The target is an Hpt domain-containing protein from Rhodobacterales, possibly just one domain of it: MINWNKADELREDIGVDDFGEIVEVFLQEVEEELATLTDKPVAELPASMHFLKGSALNLGFEDFAEKCRQGERAANQIEISALLSCYNASKKQFLEKYQLD

The starting binder is a nanobody (VHH) of 121 residues: EVQLVESGGGVVQPGGSLRLSCAASGFGFRILIEYWYRQAAGIERELIARISIYGILTYVDSVKGRFTISRDNSENTMYLQMNSLRAEDTGLYYCAKIIMDRPDPTFGKIWGQGTLVTVSS

Here is the predicted structure of the unmutated complex.
């Protein structure tokens, strides 16, 4: 679900003291993009999915990244509610692991 | 590709001043956190000044009141004003920044090559 080795690599590269601030900015960027999805024509969704996939992989959100990859390939089949549920579950686990909630 | 270039290092007498610059080159990135580190010979690199994402300035006790970190966002340049320099301030000074690439957001901490500051009579 979450690649904790990838998340720990990011934390080490950034620095423990700064990780919380960076995660906060990162999640805000992701959530702003997620909020736009229902207002976009299908033709614009692959770019959003590509952005979300890359973002997800930075934090090790592998299940969310896989849903984004599938949406990038088949934008007319995107289930936005399922995407949001996967993201929110990943976010909850991530914040609890590093005590950032 | 983002690169950091430090400048402003040199030789100065005790009590003197220097202003270091760290310019970020490249496009398609946002600067988030900015740092100055220094490294004296035989010692681990030490964080000495930091600008948080929210603009909060933090200094190590040994430089408080003597050093001032600042940024010019229009130039993508960070500065370290160093006043009342002491022999113990001698070392290689590095800038570092946390950046976010765009449009594909990835985070990375990037480092400059360093600029030498020598404080001696």
């Amino acid at each position: 679900m979450i690649n904790w080795n990838k998340a720990d690599e990011l934390r080490e590269d950034i620095g423990v003291d700064d990780f919380g601030e960076i995660v906060e900015v990162f999640l805000q960027e992701v959530e702003e993009e997620l909020a736009t999805l229902t207002d976009k024509p299908v033709a614009e969704l692959p770019a959003s999915m590509h952005f979300l996939k890359g973002s997800a992989l930075n934090l090790g959100f592998e299940d969310f990244a896989e849903k984004c990859r599938q949406g990038e390939r088949a934008a007319n089949q995107i289930e936005i509610s399922a995407l949001l549920s996967c993201y929110n579950a990943s976010k909850k686990q991530f914040l609890e692991k590093y005590q950032l909630d | 590709e983002v690169q950091l270039v430090e400048s402003g290092g040199g030789v100065v007498q005790p009590g003197g001043s220097l202003r270091l610059s760290c310019a970020a080159s490249g496009f398609g990135f946002r600067i988030l956190i900015e740092y100055w580190y220094r490294q004296a010979a035989g010692i681990e690199r030490e964080l000495i000044a930091r600008i948080s994402i929210y603009g909060i300035l933090t200094y190590v006790d040994s430089v408080k009141g003597r050093f001032t970190i600042s940024r010019d966002n229009s130039e993508n340049t960070m500065y370290l004003q160093m006043n009342s320099l002491r022999a113990e301030d001698t070392g290689l000074y590095y800038c570092a920044k946390i950046i976010m690439d765009r449009p594909d957001p990835t985070f990375g901490k990037i480092w400059g090559q360093g600029t030498l500051v020598t404080v001696s009579s």

Residues are numbered sequentially along each chain, not by an antibody scheme. Every structure here is computed, and every effect reflects how a model rates the predicted interface, with nothing measured.

The site lies on the target's helices. It is strongly acidic, with Asp13, Asp17, Asp18, Glu21, Glu24, Glu29 and Glu33 set among the hydrophobic Leu10, Ile14, Ile22, Val25 and Phe26. Further along the target chain, Phe51, Gly54, Ser55 and Asn58 also contribute.

In the starting binder's CDR1 loop, Leu32, Ile33 and Tyr35 cover the area around target Asp18 and Ile22, while Arg30 pairs with target Glu29. In CDR2, Arg50 forms salt bridges with target Asp18 and Glu21, and Ile53 and Tyr54 lie along the same helical stretch. CDR3 reaches from target Ile14 across to Phe51 and Asn58. This design is the first reference. Each round is compared with the current reference, and mutations are carried forward only when the variant ranks higher.

Round 1 makes Thr106→Ser in CDR3, where the threonine rests against target Asn58. The variant ranks about the same, so the reference stands. Serine only grazes that asparagine, and binder Leu32 picks up a contact with target Val25. The threonine's methyl group seems to contribute little.

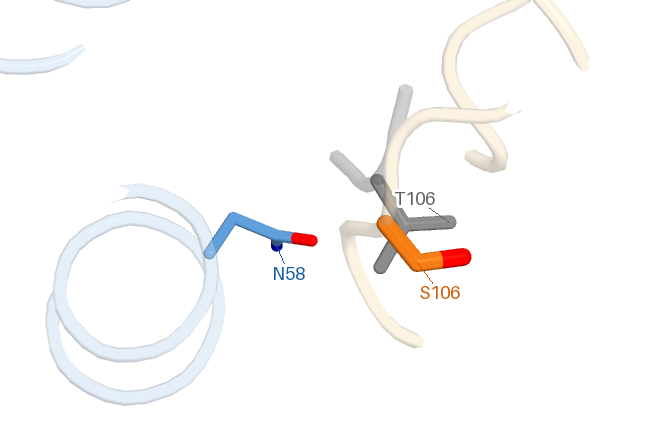
Thr106→Ser beside target Asn58, with the old side chain in gray, the new one in orange and the target in blue. The close-ups each come from a single predicted structure, whose polar contacts are dashed; some don't hold up in repeat predictions, and the text doesn't count them.

Round 2 tries Phe107→Ala, removing a CDR3 ring that lies against target Ile22 and Phe26. Predicted affinity rises, and the variant becomes the reference. Alanine still touches target Phe26, and new contacts appear elsewhere: binder Met100 meets target Phe26, binder Pro105 meets target Ser55, and binder Ile53 makes a backbone hydrogen bond to target Glu21. The bulky ring may have kept its neighbors from settling onto the surface, a cost that can outweigh a residue's own contacts.

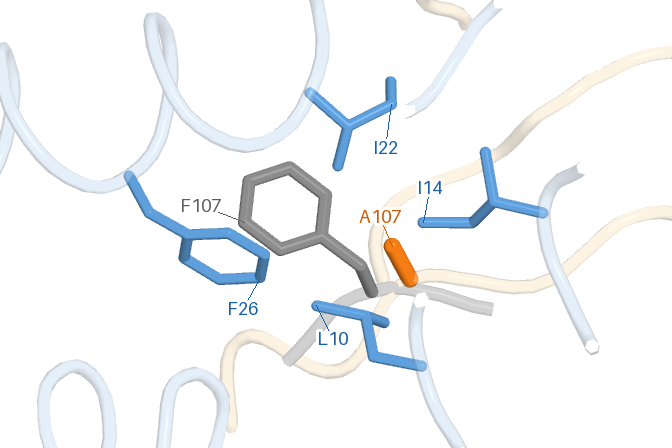
Phe107→Ala with target Leu10, Ile14, Ile22 and Phe26.

Round 3 pairs Ser52→Thr with Tyr54→Met in CDR2. The serine hardly reaches target Glu21, while the tyrosine hydrogen-bonds to target Glu24. The pair ranks lower and is dropped. Both new residues merely brush target Glu21, and the hydrogen bond is gone. Binder Arg50 and Ile33 also lose hold of target Glu21, and binder Ile53 leaves target Val25. Losing the tyrosine hydroxyl is a plausible cause, but the two mutations cannot be separated here.

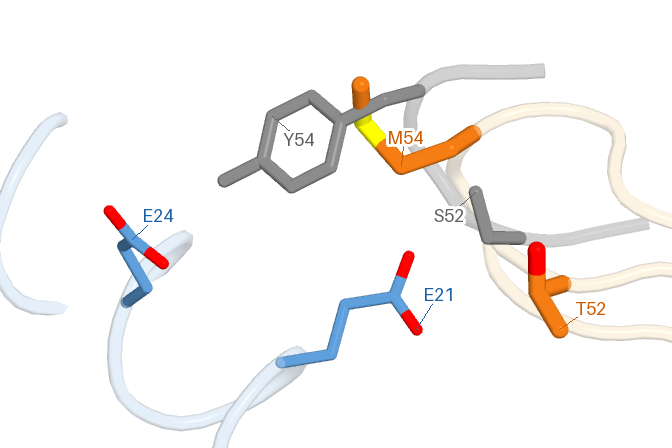
Tyr54→Met and Ser52→Thr with target Glu21 and Glu24.

In round 4, Leu32→Ile alters a CDR1 residue that sits against target Ile22. Predicted affinity falls, so leucine stays. The isoleucine touches the same target residue, and the contacts do not explain the loss. Branching closer to the backbone may simply fit less well.

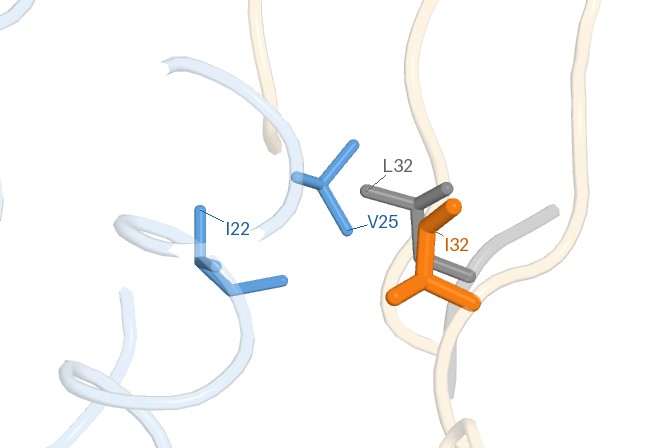
Leu32→Ile with target Ile22 and Val25.

Round 5 tests Thr106→Val, at a threonine that now only skims target Asn58. The ranking is essentially unchanged, and the mutation is not kept. Valine lightly touches target Phe26 and Asn58. Binder Arg102 gains target Glu33 and Phe51, and binder Pro105 gains target Gly54, while binder Ile33 loses target Glu21. Added contacts do not automatically lift a design.

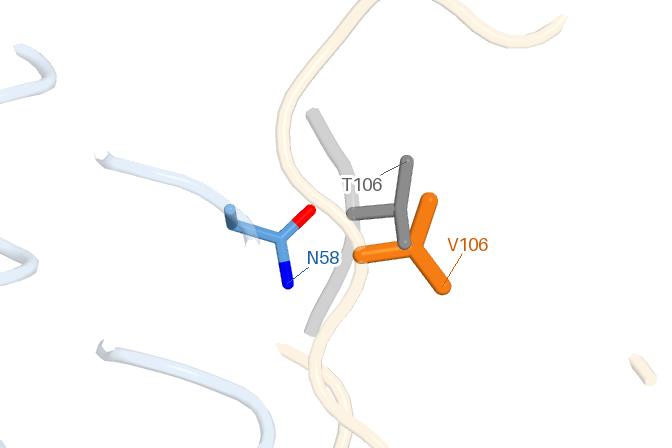
Thr106→Val beside target Asn58.

Round 6 combines Tyr35→Arg in CDR1 with Arg102→Trp in CDR3. The tyrosine leans on target Asp18 and hydrogen-bonds to it, and the original arginine forms a salt bridge with target Glu29. This variant ranks lower and is set aside. Binder Arg35 makes a salt bridge with target Asp18, while Trp102 lies against target Phe51 and gives up the pairing with Glu29. The new salt bridge may not repay the lost one, though either mutation could be responsible.

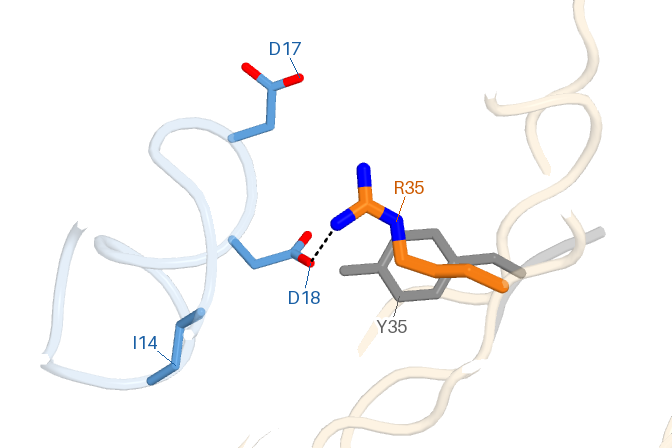
Tyr35→Arg with target Ile14, Asp17 and Asp18.

Round 7 makes Ile53→His in CDR2. The isoleucine contacts target Glu21 and Val25, with a backbone hydrogen bond to the glutamate. Predicted affinity holds steady, and the reference is retained. Histidine preserves all of these interactions, and binder Pro105 adds target Gly54. A backbone bond does not require a particular side chain, which may explain the tolerance.

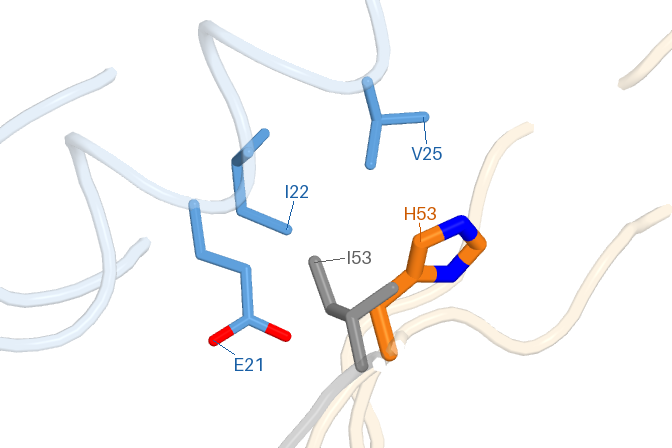
Ile53→His with target Glu21, Ile22 and Val25.

In round 8, Thr106→Ile puts a larger hydrophobic group where threonine brushes target Asn58. The variant ranks level with the reference and is not adopted. Isoleucine only grazes target Phe26 and Asn58. Binder Arg102 again gains target Glu33 and Phe51, but binder Ala107 loses target Phe26, and target Glu21 loses both its contact with binder Ile33 and its backbone bond with binder Ile53. Position 106 appears peripheral, since serine, valine and isoleucine all serve about equally.

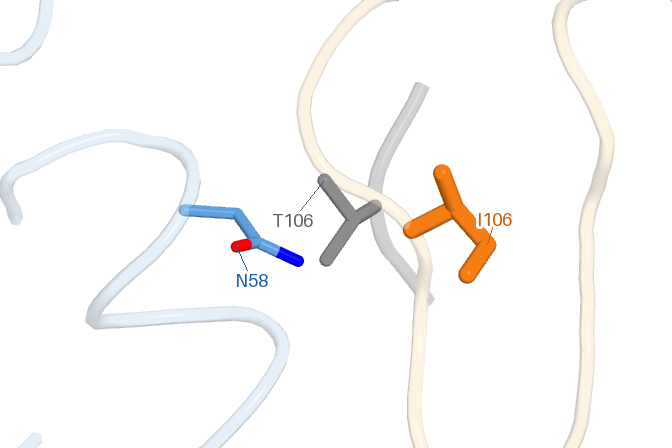
Thr106→Ile beside target Asn58.

Round 9 brings together Met100→Tyr and Thr106→Ser in CDR3. The methionine touches target Phe26, and the threonine skims target Asn58. The variant ranks higher, and both mutations enter the reference. Tyr100 spreads across target Val25, Phe26 and Glu29, while Ser106 stays at the margin. Binder Arg102 adds a salt bridge to target Glu33 and a contact with Phe51, binder Pro105 reaches target Gly54, and binder Ile53 loses target Val25. The broad tyrosine ring is the likelier cause, because the serine alone was neutral in round 1, although that was on an earlier reference.

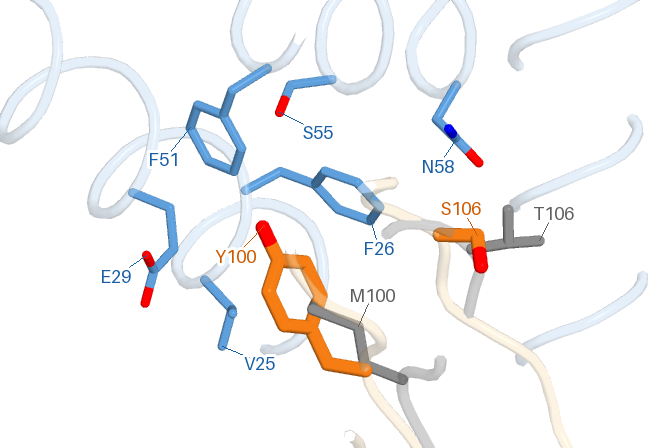
Met100→Tyr and Thr106→Ser with target Val25, Phe26, Glu29, Phe51, Ser55 and Asn58.

Round 10 tries Gly108→Asp, at a CDR3 glycine that scarcely reaches target Ile14. Predicted affinity rises, and Asp108 is carried forward. The aspartate touches that isoleucine just as lightly, so the contacts offer no explanation. Replacing a flexible glycine might steady the loop, even though it brings a negative charge toward an acidic target.

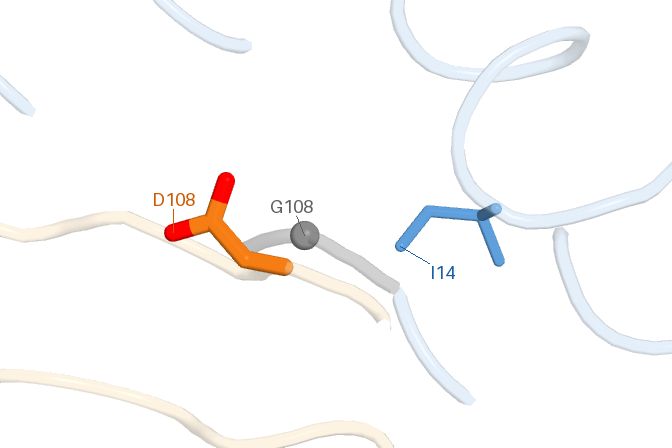
Gly108→Asp beside target Ile14.

In round 11, Tyr100→Leu replaces the ring that covers target Val25, Phe26 and Glu29. Predicted affinity falls sharply, and tyrosine stays. Of those partners, leucine keeps only Phe26. Binder Arg102 also loses target Glu33 and Phe51, and binder Asp104 loses a hydrogen bond to target His50. The tyrosine probably both covers the helix and supports the neighboring stretch of CDR3, which a smaller aliphatic side chain seems unable to do.

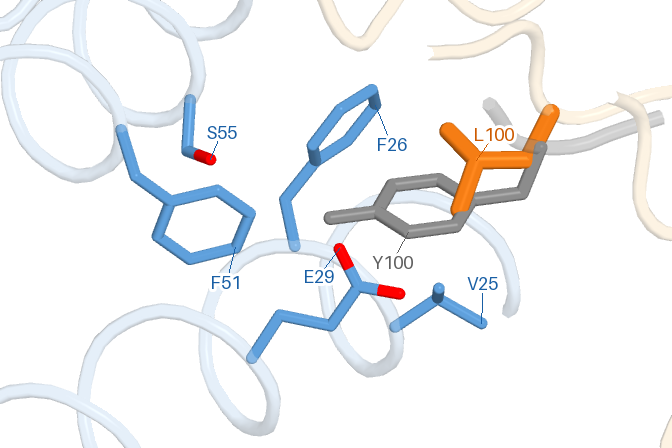
Tyr100→Leu with target Val25, Phe26, Glu29, Phe51 and Ser55.

Round 12 makes Ile33→Phe in CDR1, where the isoleucine nestles against target Asp18, Glu21 and Ile22. The variant ranks lower and is discarded. Phenylalanine touches the same residues, but binder Ile98 loses its contact with target Ile22. The larger ring may crowd an area that is already well filled.

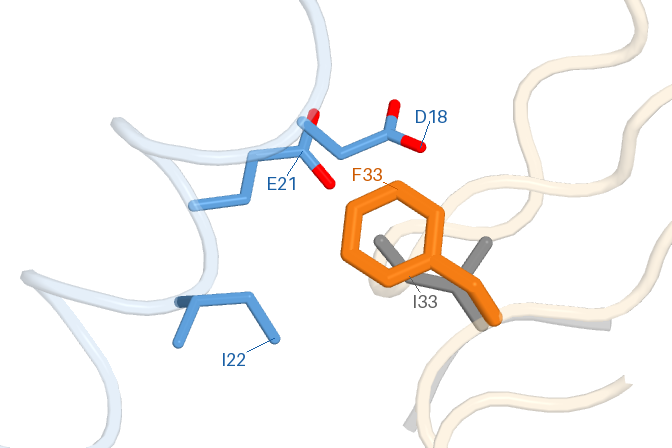
Ile33→Phe with target Asp18, Glu21 and Ile22.

Round 13 tests Asp104→Thr, at the CDR3 residue that hydrogen-bonds to target His50. There is no appreciable change in rank, so the reference keeps aspartate. Threonine bonds to the same histidine, suggesting that a small polar group is enough here and the charge is dispensable.

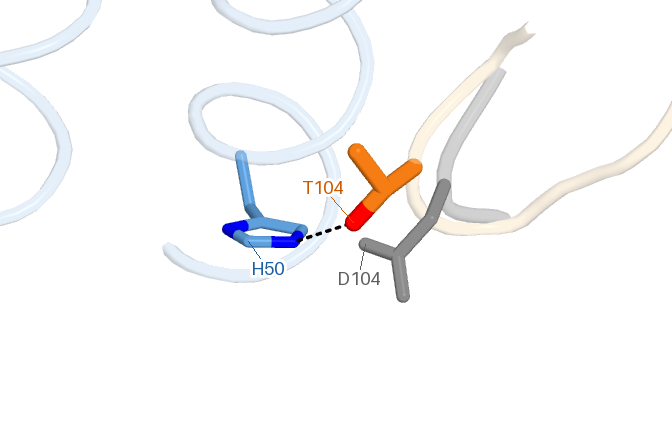
Asp104→Thr beside target His50.

In round 14, Tyr35→Leu removes the CDR1 ring that rests on target Asp18 and hydrogen-bonds to it. The variant ranks higher and takes over as the reference. Leucine hardly touches the aspartate. Binder Ile98 now contacts target Asp18, while binder Ile33 loses target Ile22. The smaller residue may let the binder seat itself differently, and the lost bond may have been worth little, since water can also satisfy a carboxylate.

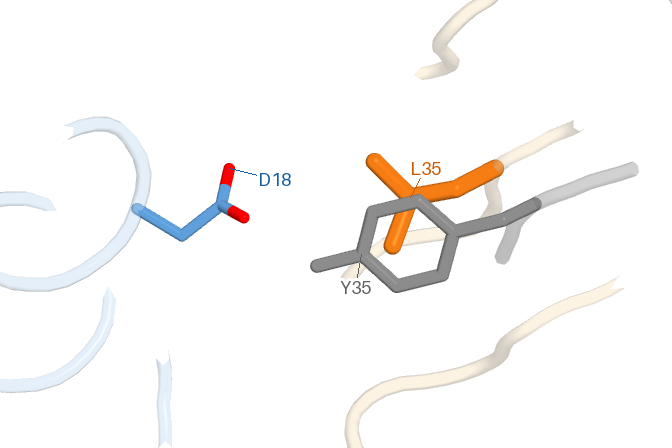
Tyr35→Leu beside target Asp18.

Round 15 tries Ile33→Gln, with the isoleucine now lying against target Asp18 and Glu21. The result ranks far lower, and isoleucine remains. Glutamine keeps the contact with the aspartate and hydrogen-bonds to the glutamate, so the contacts alone would not suggest such a drop. A flexible polar side chain may pay heavily for shedding water here. Together with round 12, this points to a need for a compact hydrophobic residue.

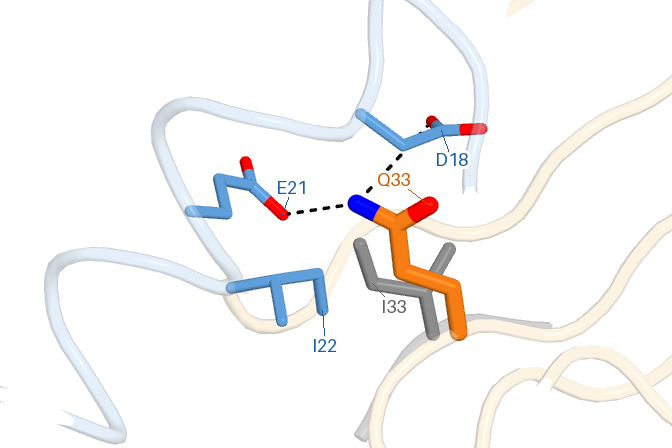
Ile33→Gln with target Asp18, Glu21 and Ile22.

Round 16 makes Tyr54→Arg in CDR2, where the tyrosine both lies against target Glu24 and hydrogen-bonds to it. Predicted affinity falls steeply, and the mutation is dropped. Arginine forms no salt bridge and only brushes target Glu21. Farther away, binder Arg102 loses target Glu33 and binder Pro105 loses target Gly54. A positive charge apparently cannot replace a well-placed ring and hydroxyl, even on an acidic surface.

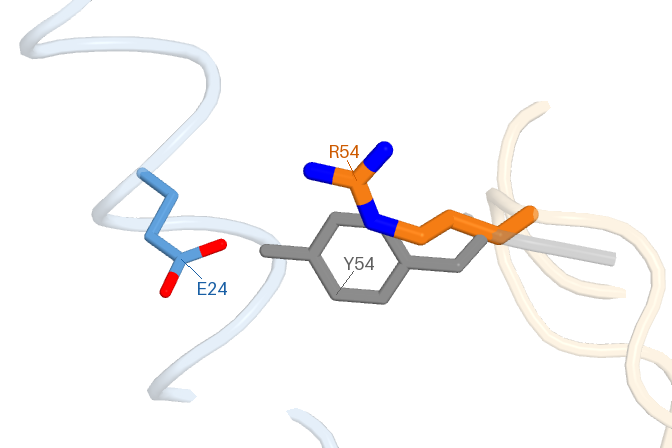
Tyr54→Arg beside target Glu24.

In round 17, Ile98→Phe enlarges a CDR3 residue that contacts target Ile14, Asp18 and Ile22. This variant ranks far lower, leaving the reference in place. Phenylalanine has the same partners, and binder Ile33 even regains target Ile22, so no missing contact accounts for the result. The rigid ring is perhaps too large for the space.

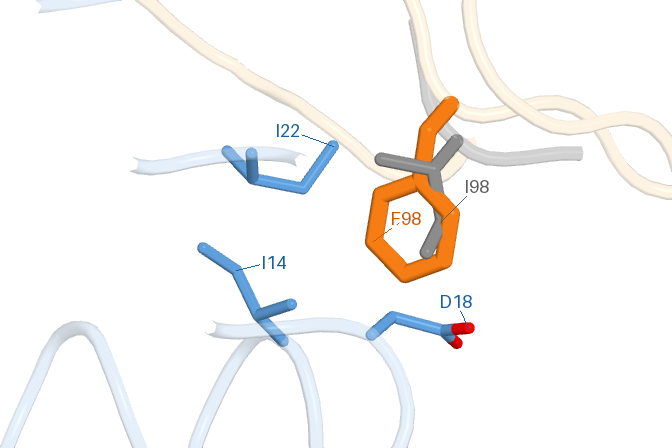
Ile98→Phe with target Ile14, Asp18 and Ile22.

Round 18 tests Tyr100→Phe, taking just the hydroxyl from the residue that spans target Val25, Phe26 and Glu29. Predicted affinity falls, and tyrosine is retained. Phenylalanine holds target Phe26 and Glu29 but loses Val25. The loss is smaller than with leucine, which suggests that the ring and the hydroxyl each contribute.

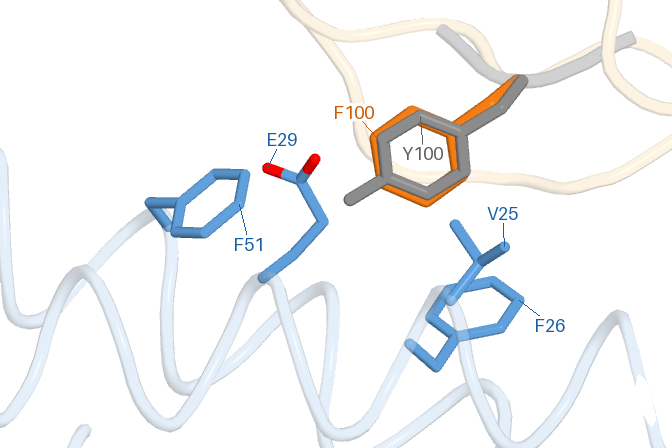
Tyr100→Phe with target Val25, Phe26, Glu29 and Phe51.

Round 19 reverses a charge in CDR3 with Arg102→Glu. The arginine forms salt bridges with target Glu29 and Glu33 and lies against Phe51. The variant ranks lower and is not kept. Glutamate finds no stable partner on the target. Binder Pro105 loses target Gly54, while binder Ile33 regains target Ile22. The lost salt bridges, perhaps with repulsion between carboxylates, are the likely cause, consistent with round 6, where this arginine was also removed.

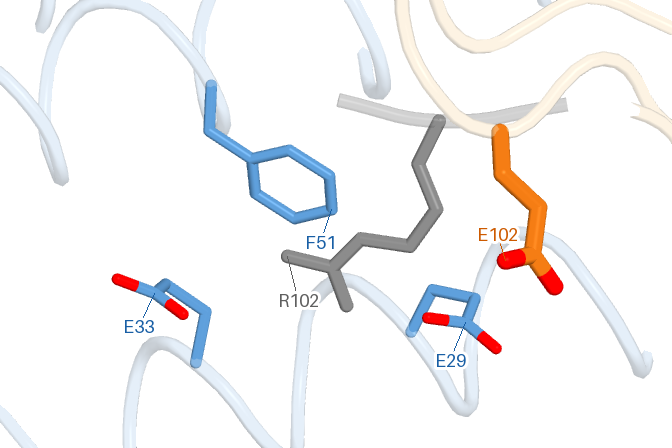
Arg102→Glu with target Glu29, Glu33 and Phe51.

The best design overall is the reference set in round 14, carrying Tyr35→Leu, Met100→Tyr, Thr106→Ser, Phe107→Ala and Gly108→Asp. It ranks far higher than the start, and its interface is predicted with confidence.

Its sequence is: EVQLVESGGGVVQPGGSLRLSCAASGFGFRILIELWYRQAAGIERELIARISIYGILTYVDSVKGRFTISRDNSENTMYLQMNSLRAEDTGLYYCAKIIYDRPDPSADKIWGQGTLVTVSS

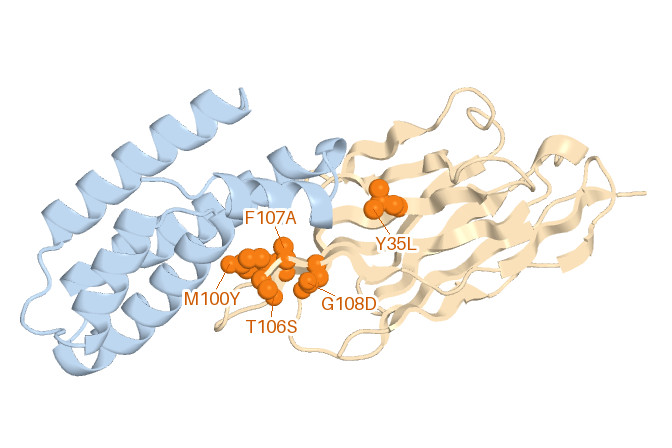
The whole final complex, with the target in pale blue, the binder in pale orange and the side chains that differ from the start as orange spheres.

Against this target, the predictions favor a binder that covers the hydrophobic patch with closely fitted side chains and meets the surrounding acids with well-placed arginines. Binder position 100 does best with tyrosine, lying across target Val25, Phe26 and Glu29. Binder Leu32, Ile33 and Ile98 supply aliphatic packing from target Ile14 to Val25, and binder Tyr54 offers a ring and hydroxyl to target Glu24. Binder Arg102 pairs with target Glu29 and Glu33. The modelled interface also includes salt bridges from binder Arg30 and Arg50, and contacts from binder Pro105 around target Phe51 and Asn58, though these positions were not varied.

The predictions also prefer less bulk at binder positions 107 and 35, where alanine and leucine outrank the original rings, and aspartate over glycine at 108. Positions 53, 104 and 106 tolerate the substitutions tried. The changes to avoid are phenylalanine at 33 or 98, polar glutamine at 33, isoleucine at 32, a smaller residue in place of Tyr100, an acid at 102, and trading Tyr54 for a positive charge that finds no partner.